A nanobody against a bacterial transporter

The starting design was a nanobody (VHH) that sat across strands and adjoining loops of a bacterial transporter, or possibly one domain of it. All structures and outcomes here were computed, and none was measured at the bench.

Target: MSYLVATVKQIESCENLHIVAFDYRGQTLRMMSLDLADAIAIGTKVKLTIKPSHIALAKNFEGELSCSNQLQTTIVSITNGELLSAIKLDFLGTLLESIVTLSSSQRMDLRVGEEIVALIKASELSIDEVIND

Starting nanobody: QVQLVESGGGLVQAGGSLRLSCAASGFTFSYYSMAWYRQAPGKEREWVAAIGSGGRSTRYADSVKGRFTISRDNAKNTVYLQMNSLKPEDTAVYYCNVRIYDDSGEPREYWGQGTQVTVSA

Computed backbone of the complex, before any changes:
Amino acid sequence: MSYLVATVKQIESCENLHIVAFDYRGQTLRMMSLDLADAIAIGTKVKLTIKPSHIALAKNFEGELSCSNQLQTTIVSITNGELLSAIKLDFLGTLLESIVTLSSSQRMDLRVGEEIVALIKASELSIDEVIND
Amino acid sequence: QVQLVESGGGLVQAGGSLRLSCAASGFTFSYYSMAWYRQAPGKEREWVAAIGSGGRSTRYADSVKGRFTISRDNAKNTVYLQMNSLKPEDTAVYYCNVRIYDDSGEPREYWGQGTQVTVSA
């Protein structure tokens, strides 16, 4: 699991559906939730979580992507297994992990030190806990 | 061994400017984001600014936005904080910070010794 501490900046609601925007060091992140706890309000500080298998990577891509979270990162390590590749990323001082297939890592020629865009759908971002104080 | 060494602090009058430097060694500097934090007496350490590995992505705390500029020179393994329009409230020890993965693949956080900035009314 990858974790990121952010502050609630905006909440848009329609019935039980909520689109929550967070601020992390000036970067906006978006989460879609069908089940937003009542304690979550603008200004609330939270620990966000993302599964490594839900972080996609884009390299040298031109066009538009539906993923709400498109994060500029740098690859800081690559660990290859038999079928999978674990890609560790630096995102403005938060360390994230993406797990992709080994064949995808090889096809994309991923290299340590390279800048790459991390893609996270709003539905794959979630709140792990509220941070008080 | 990772080392971060801050310099450039000092005493300055309100409205003045200072430029802080942080010399980094012991890791591949160009791979990692760098950050500045500060700690005023009796207060918790607070984030001030961050810069992405390529120097293109910069972010600032609201209290310093428009007054401070973070930059880096990857050829010199150095990150800078240009502080303009200084206020007494900016008085603090300023720290350089990096989070890196060590050889075991675990994230580690490193800090410099700090440099004192004192802004007189």

Numbering runs sequentially along each chain, not by an antibody scheme. In CDR1, Y31 lay against target V112 and G113, Y32 against V76, and S33 against D90 and L92. In CDR2, S53 hydrogen-bonded to target T74, while R59 reached the target's R25 to Q27 stretch. Framework Y37 and W47 met target R25, and CDR3 covered target V76, K88, G93 and L95. Each mutant was made from the current lead, meaning the best design so far, and compared with it.

1. A35F put a phenyl ring on a CDR1 alanine that only grazed target R25. What it did, basically, was cut predicted binding sharply. No reliable complex emerged, perhaps because the ring had too little room beside the target's loops.

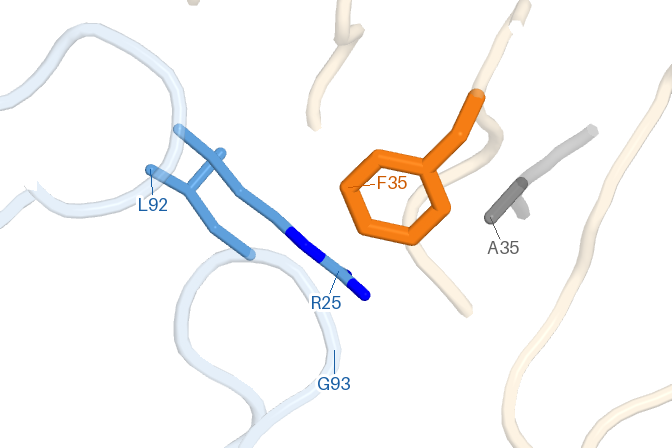
A35F beside target R25, L92 and G93, with the old side chain gray, the new one orange and target residues blue. Throughout, dashed lines are the polar contacts of just the one model drawn; the text goes by what most predictions agree on, which may be fewer bonds.

2. S33L replaced a CDR1 serine that hydrogen-bonded to target D90 through both backbone and side chain, and also bonded to the backbone of target L92 while resting against that residue. Here the call was that predicted binding was far down. The nanobody could not be placed with confidence. Leucine lacks the hydroxyl and adds bulk, and either could have upset this polar network.

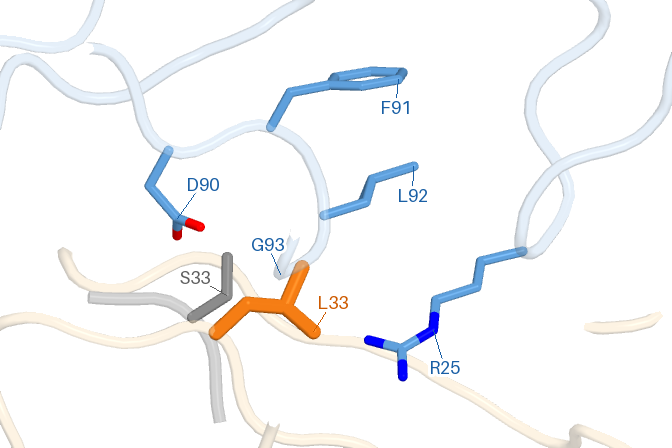
S33L with target R25, D90, F91, L92 and G93.

3. S33Y exchanged the same serine, the partner of target D90 and L92, for an aromatic residue with its own hydroxyl. If it were made, binding would be expected to suffer badly. No dependable pose was found. Tyrosine carries its hydroxyl much farther from the backbone, probably too far to stand in for serine.

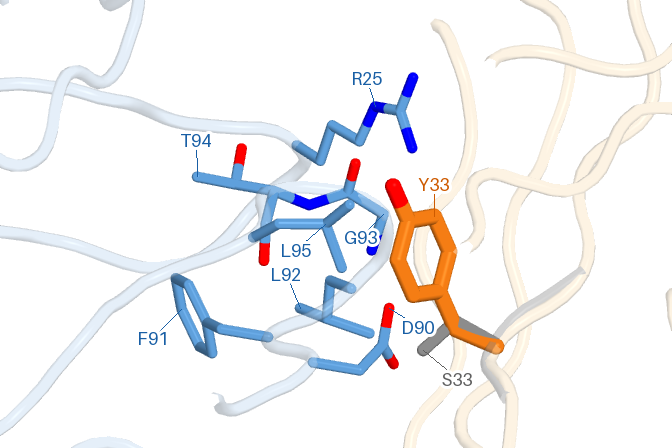
S33Y laid onto the earlier design's pose, with target R25 and D90 through L95.

4. S57G removed a CDR2 side chain that just brushed target L92. Its effect was a large drop in predicted binding. The glycine lay at the fringe of target Q72 and L92, and binder W47 gained packing against target G26. These contacts did not explain the loss, though a more flexible loop might.

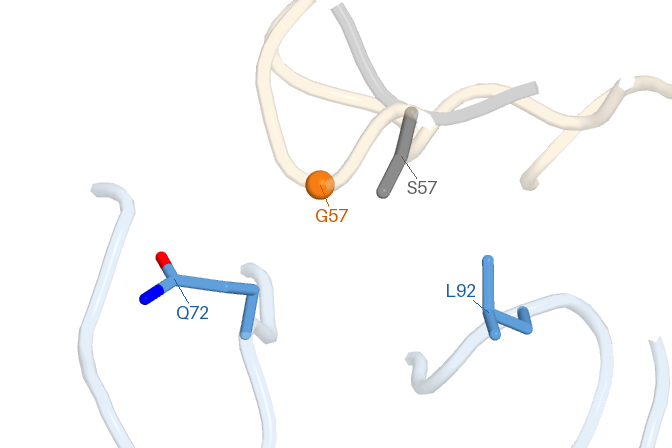
S57G with target Q72 and L92.

5. G52K/R99I changed a CDR2 glycine in slight contact with target L92, and a CDR3 arginine that hydrogen-bonded to the backbone of target G93 and leaned on L95. The call for the pair was a steep fall in modelled binding. There was no convincing complex to inspect. Crowding by lysine or loss of the arginine's polar contact could have been responsible, and this mutant could not separate them.

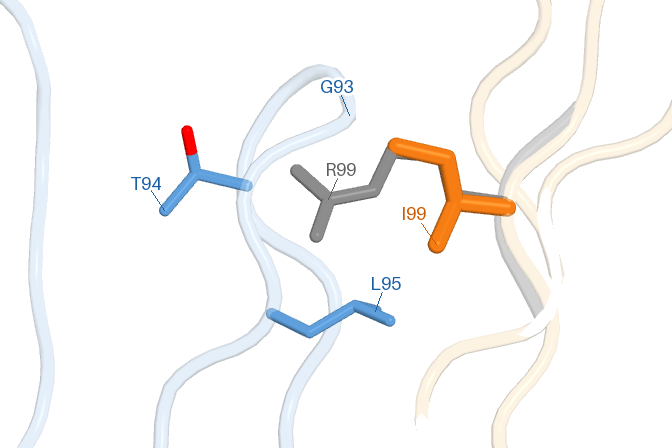
R99I laid onto the earlier design's pose, with target G93, T94 and L95.

6. R99L changed only that arginine, the binder's link to target G93 and L95. Made on its own, it would be expected to compromise binding severely. The nanobody's placement was again uncertain. Leucine might have suited target L95, but its side chain cannot hydrogen-bond to a backbone, which suggested that this spot needed a polar group.

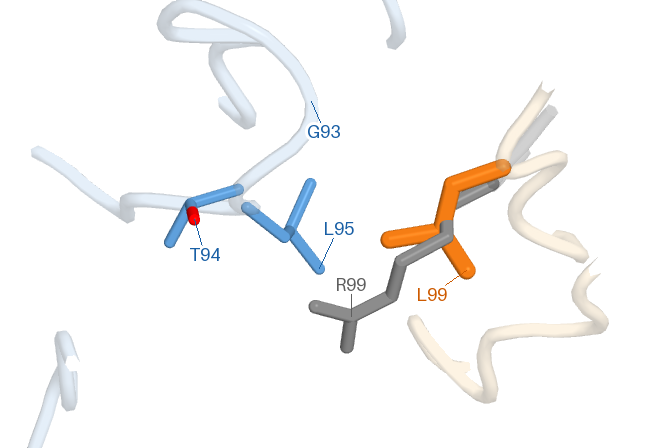
R99L with target G93, T94 and L95.

7. Y101S shrank a CDR3 tyrosine that rested on target V76, K88 and L95. What this did was greatly reduce predicted binding. No trustworthy pose remained. Those target residues offer a largely hydrocarbon surface, counting the stem of the lysine, and serine was probably too small and polar to cover it.

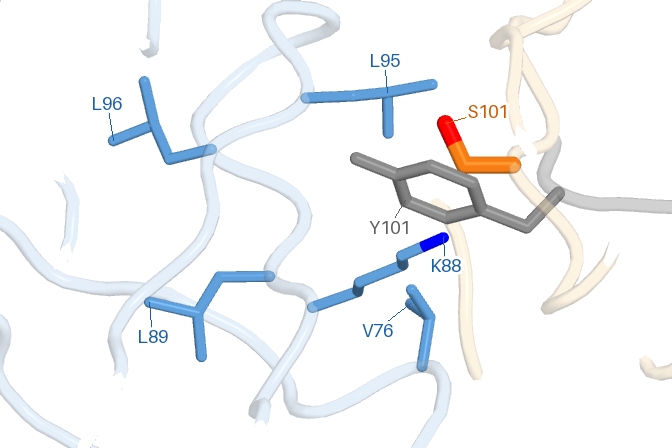
Y101S laid onto the earlier design's pose, with target V76, K88, L89, L95 and L96.

8. Y101L put an aliphatic side chain in place of the same ring over target V76, K88 and L95. The call here was that predicted binding was up, and this mutant became the current lead. Leucine kept the same packing partners, so the contacts alone did not account for the gain. A compact hydrophobic group may simply have fitted the patch better.

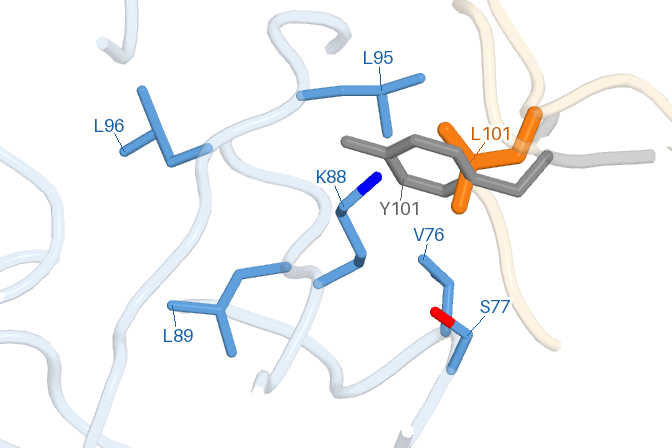
Y101L with target V76, S77, K88, L89, L95 and L96.

9. Y32D replaced a CDR1 tyrosine that, in the current lead, lay against target V76 and D90. If it were made, the prediction was that binding would be much weaker. The complex could not be modelled with confidence. Aspartate likely gave up the ring's packing while bringing a negative charge close to target D90.

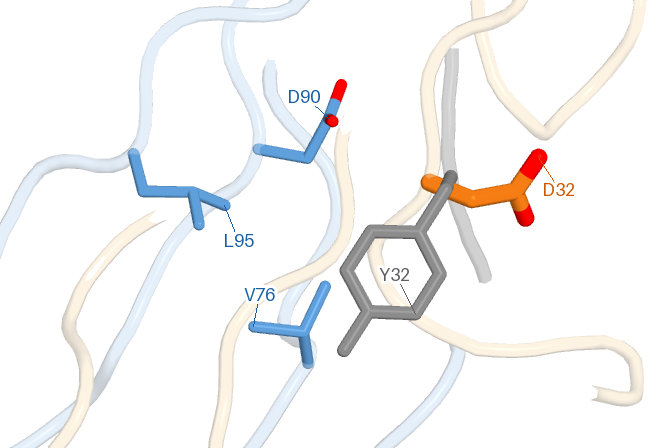
Y32D laid onto the earlier design's pose, with target V76, D90 and L95.

10. L101E put an acid where the binder's leucine met target V76, K88 and L95. In essence, it reduced predicted binding. The glutamate formed a salt bridge with target K88 and still touched L95, but no longer packed against V76. Binder Y32 also lost its packing on target D90, and binder E44 was no longer near the like-charged target D133. The salt bridge apparently did not repay the lost hydrophobic cover.

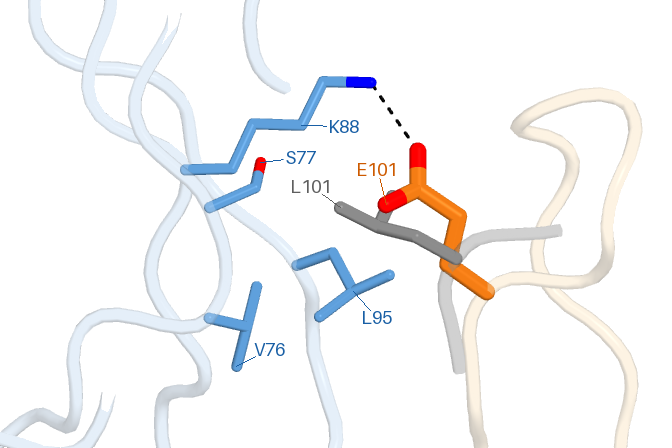
L101E with target V76, S77, K88 and L95.

11. R99N shortened the CDR3 arginine, which in the current lead only skimmed target D90, G93, T94 and L95. The call was a rise in predicted binding, and R99N was carried forward with Y101L. Asparagine hydrogen-bonded to the backbone of target G93, suggesting that a short amide reached it more readily than a long, flexible arginine. Binder E44 again lost its proximity to target D133, but that had also happened with L101E, making it a weaker explanation.

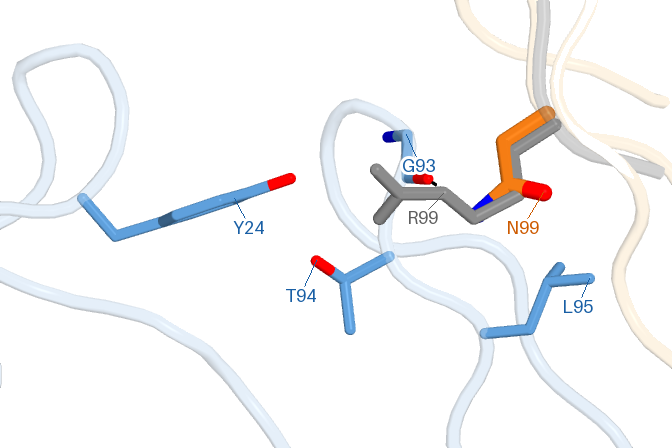
R99N with target Y24, G93, T94 and L95.

12. S33P put proline in place of the serine that was still bonded to target D90 and L92. Were it made, binding would be expected to fall a long way. No credible arrangement of the two proteins emerged. Proline has neither a hydroxyl nor a backbone NH, and taken with leucine and tyrosine, it pointed to a need for serine's small size and bonding geometry.

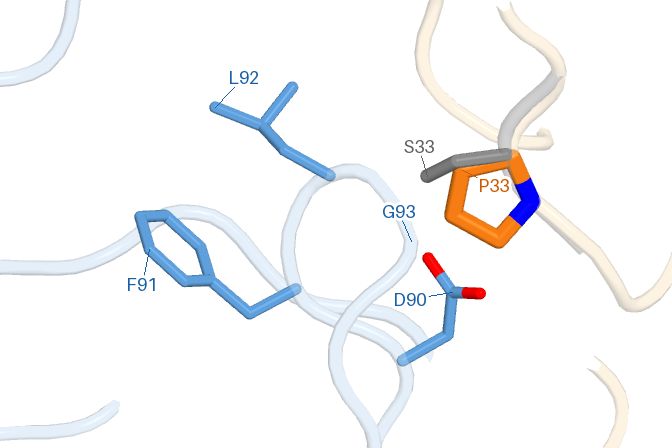
S33P laid onto the earlier design's pose, with target D90, F91, L92 and G93.

13. N99E swapped the binder's amide, bonded to the backbone of target G93, for a longer acid. What it did was lower predicted binding. Glutamate lay against target L95 but lost the hydrogen bond. That would make sense if the partner was a backbone carbonyl, to which a carboxylate has no hydrogen to donate.

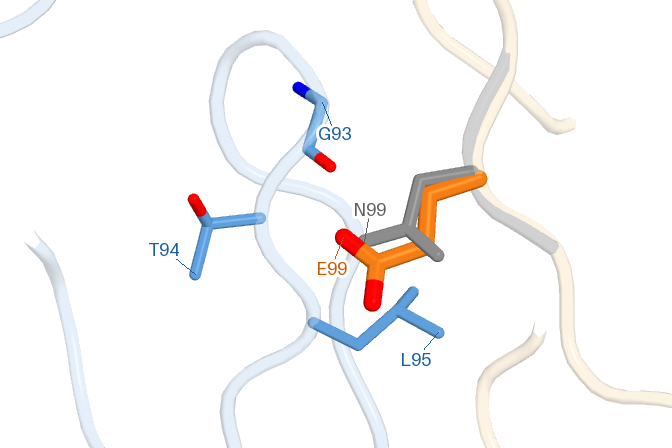
N99E with target G93, T94 and L95.

14. G54S added a small polar side chain to a CDR2 glycine that scarcely reached target E115. The call was that predicted binding was flat, and the current lead stood. Serine did hydrogen-bond to target E115, but the bond may have been worth little more than those to water that it replaced.

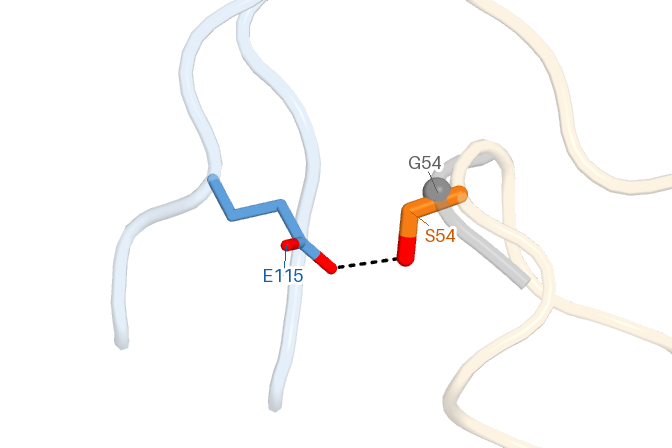
G54S with target E115.

15. N97D placed a charge on a CDR3 residue that hydrogen-bonded to target R25. If it were made, binding would be expected to stay about the same, and it was not kept. The contact became a salt bridge, whose extra attraction was perhaps offset by the cost of stripping water from the acid.

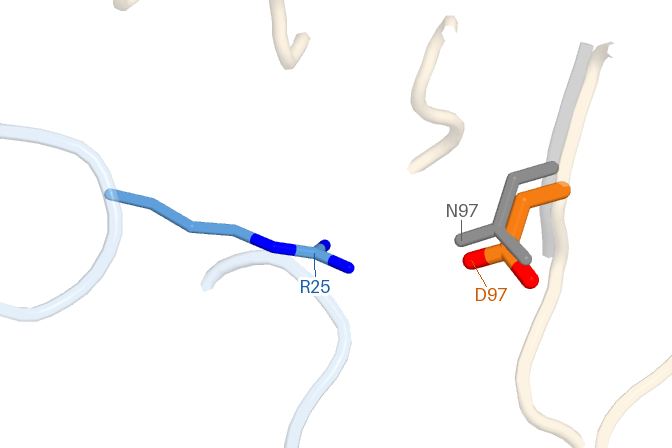
N97D with target R25.

16. S57I/I100V enlarged the CDR2 serine that brushed target L92 and trimmed a CDR3 isoleucine that grazed target L95. What the pair did was boost predicted binding, and both mutations entered the current lead. Binder I57 packed against target Q72, while V100 stayed in marginal contact with target L95. The new packing was a plausible cause, as was a stiffer loop given the S57G result, but neither mutation was tested alone.

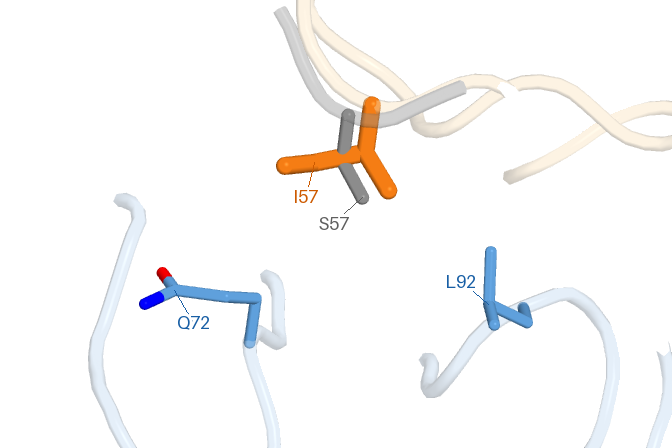
S57I with target Q72 and L92.

17. S53G removed a CDR2 side chain that both hydrogen-bonded to target T74 and rested on it. The call was little change in predicted binding, so the serine stayed. Glycine hardly reached target T74, while binder S33 gained a hydrogen bond to the backbone of target G93. Either that compensated, or the original contact had contributed little.

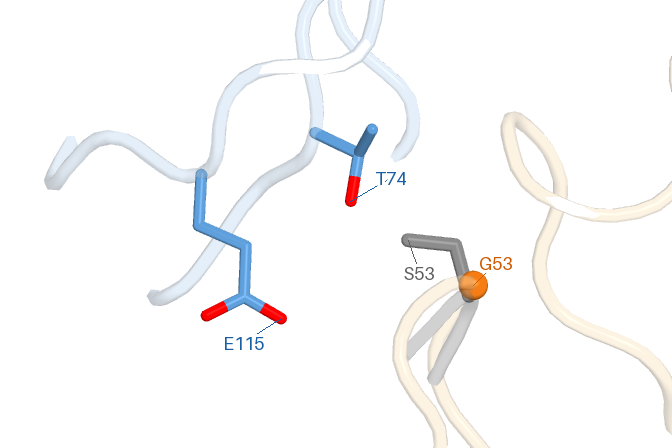
S53G with target T74 and E115.

18. G52S gave a small side chain to the CDR2 glycine at the edge of target L92. If it were made, predicted binding would be essentially untouched, and it was not adopted. Serine was just as marginal against target L92. Binder N99 gained packing on target L95 and binder R59 lost it on target L92, shifts that may have cancelled.

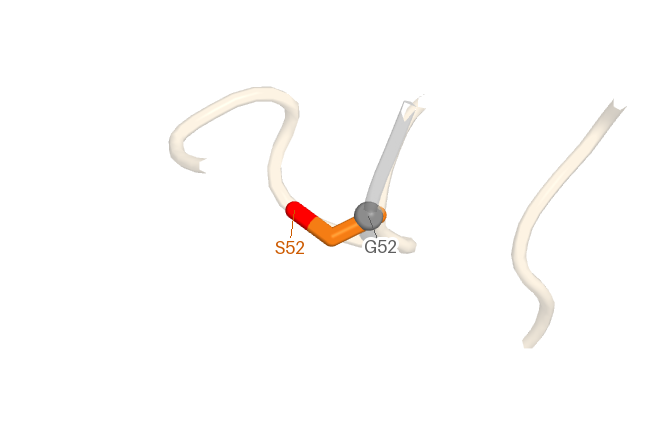
G52S, with no target residue close enough to be drawn.

The best design overall was S57I/R99N/I100V/Y101L. Its predicted binding was far better than that of the starting nanobody, and its interface was modelled with confidence.

Final nanobody: QVQLVESGGGLVQAGGSLRLSCAASGFTFSYYSMAWYRQAPGKEREWVAAIGSGGRITRYADSVKGRFTISRDNAKNTVYLQMNSLKPEDTAVYYCNVNVLDDSGEPREYWGQGTQVTVSA

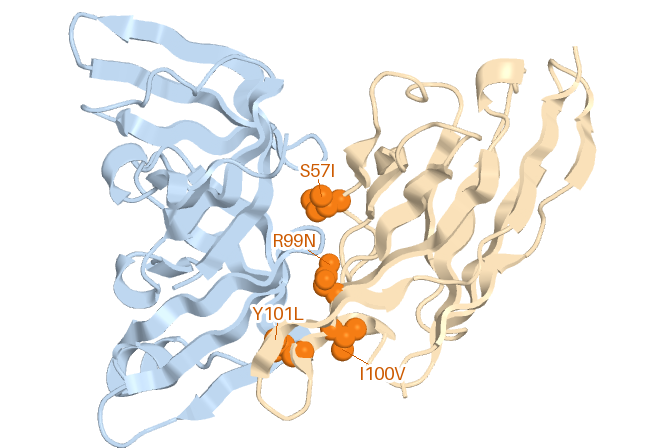
The whole final complex, with the target pale blue, the binder pale orange and side chains that differ from the start as orange spheres.

Taken together, the predictions favored an interface carried by CDR1 and CDR3. In the binder, that meant serine at 33 to bond with target D90 and L92, tyrosine at 32 over target V76, a short hydrogen-bond donor such as asparagine at 99 for the backbone of target G93, and a compact hydrophobe such as leucine at 101 on target V76, K88 and L95. Isoleucine at 57, against target Q72, was favored in company with valine at 100. Around this core, binder Y37, W47, R59 and N97 held target R25, and binder R56 paired with target E115, although of these only N97 was varied.

The predictions disfavored bulk at binder positions 33 and 35, proline at 33, glycine at 57, an aliphatic residue at 99, serine at 101, and acids at 32, 99 or 101. Small changes at 52, 53, 54 and 97 were tolerated without benefit. Above all, they favored keeping the target's hydrophobic patch covered and its loop backbone hydrogen-bonded, and a new salt bridge was no substitute for that fit.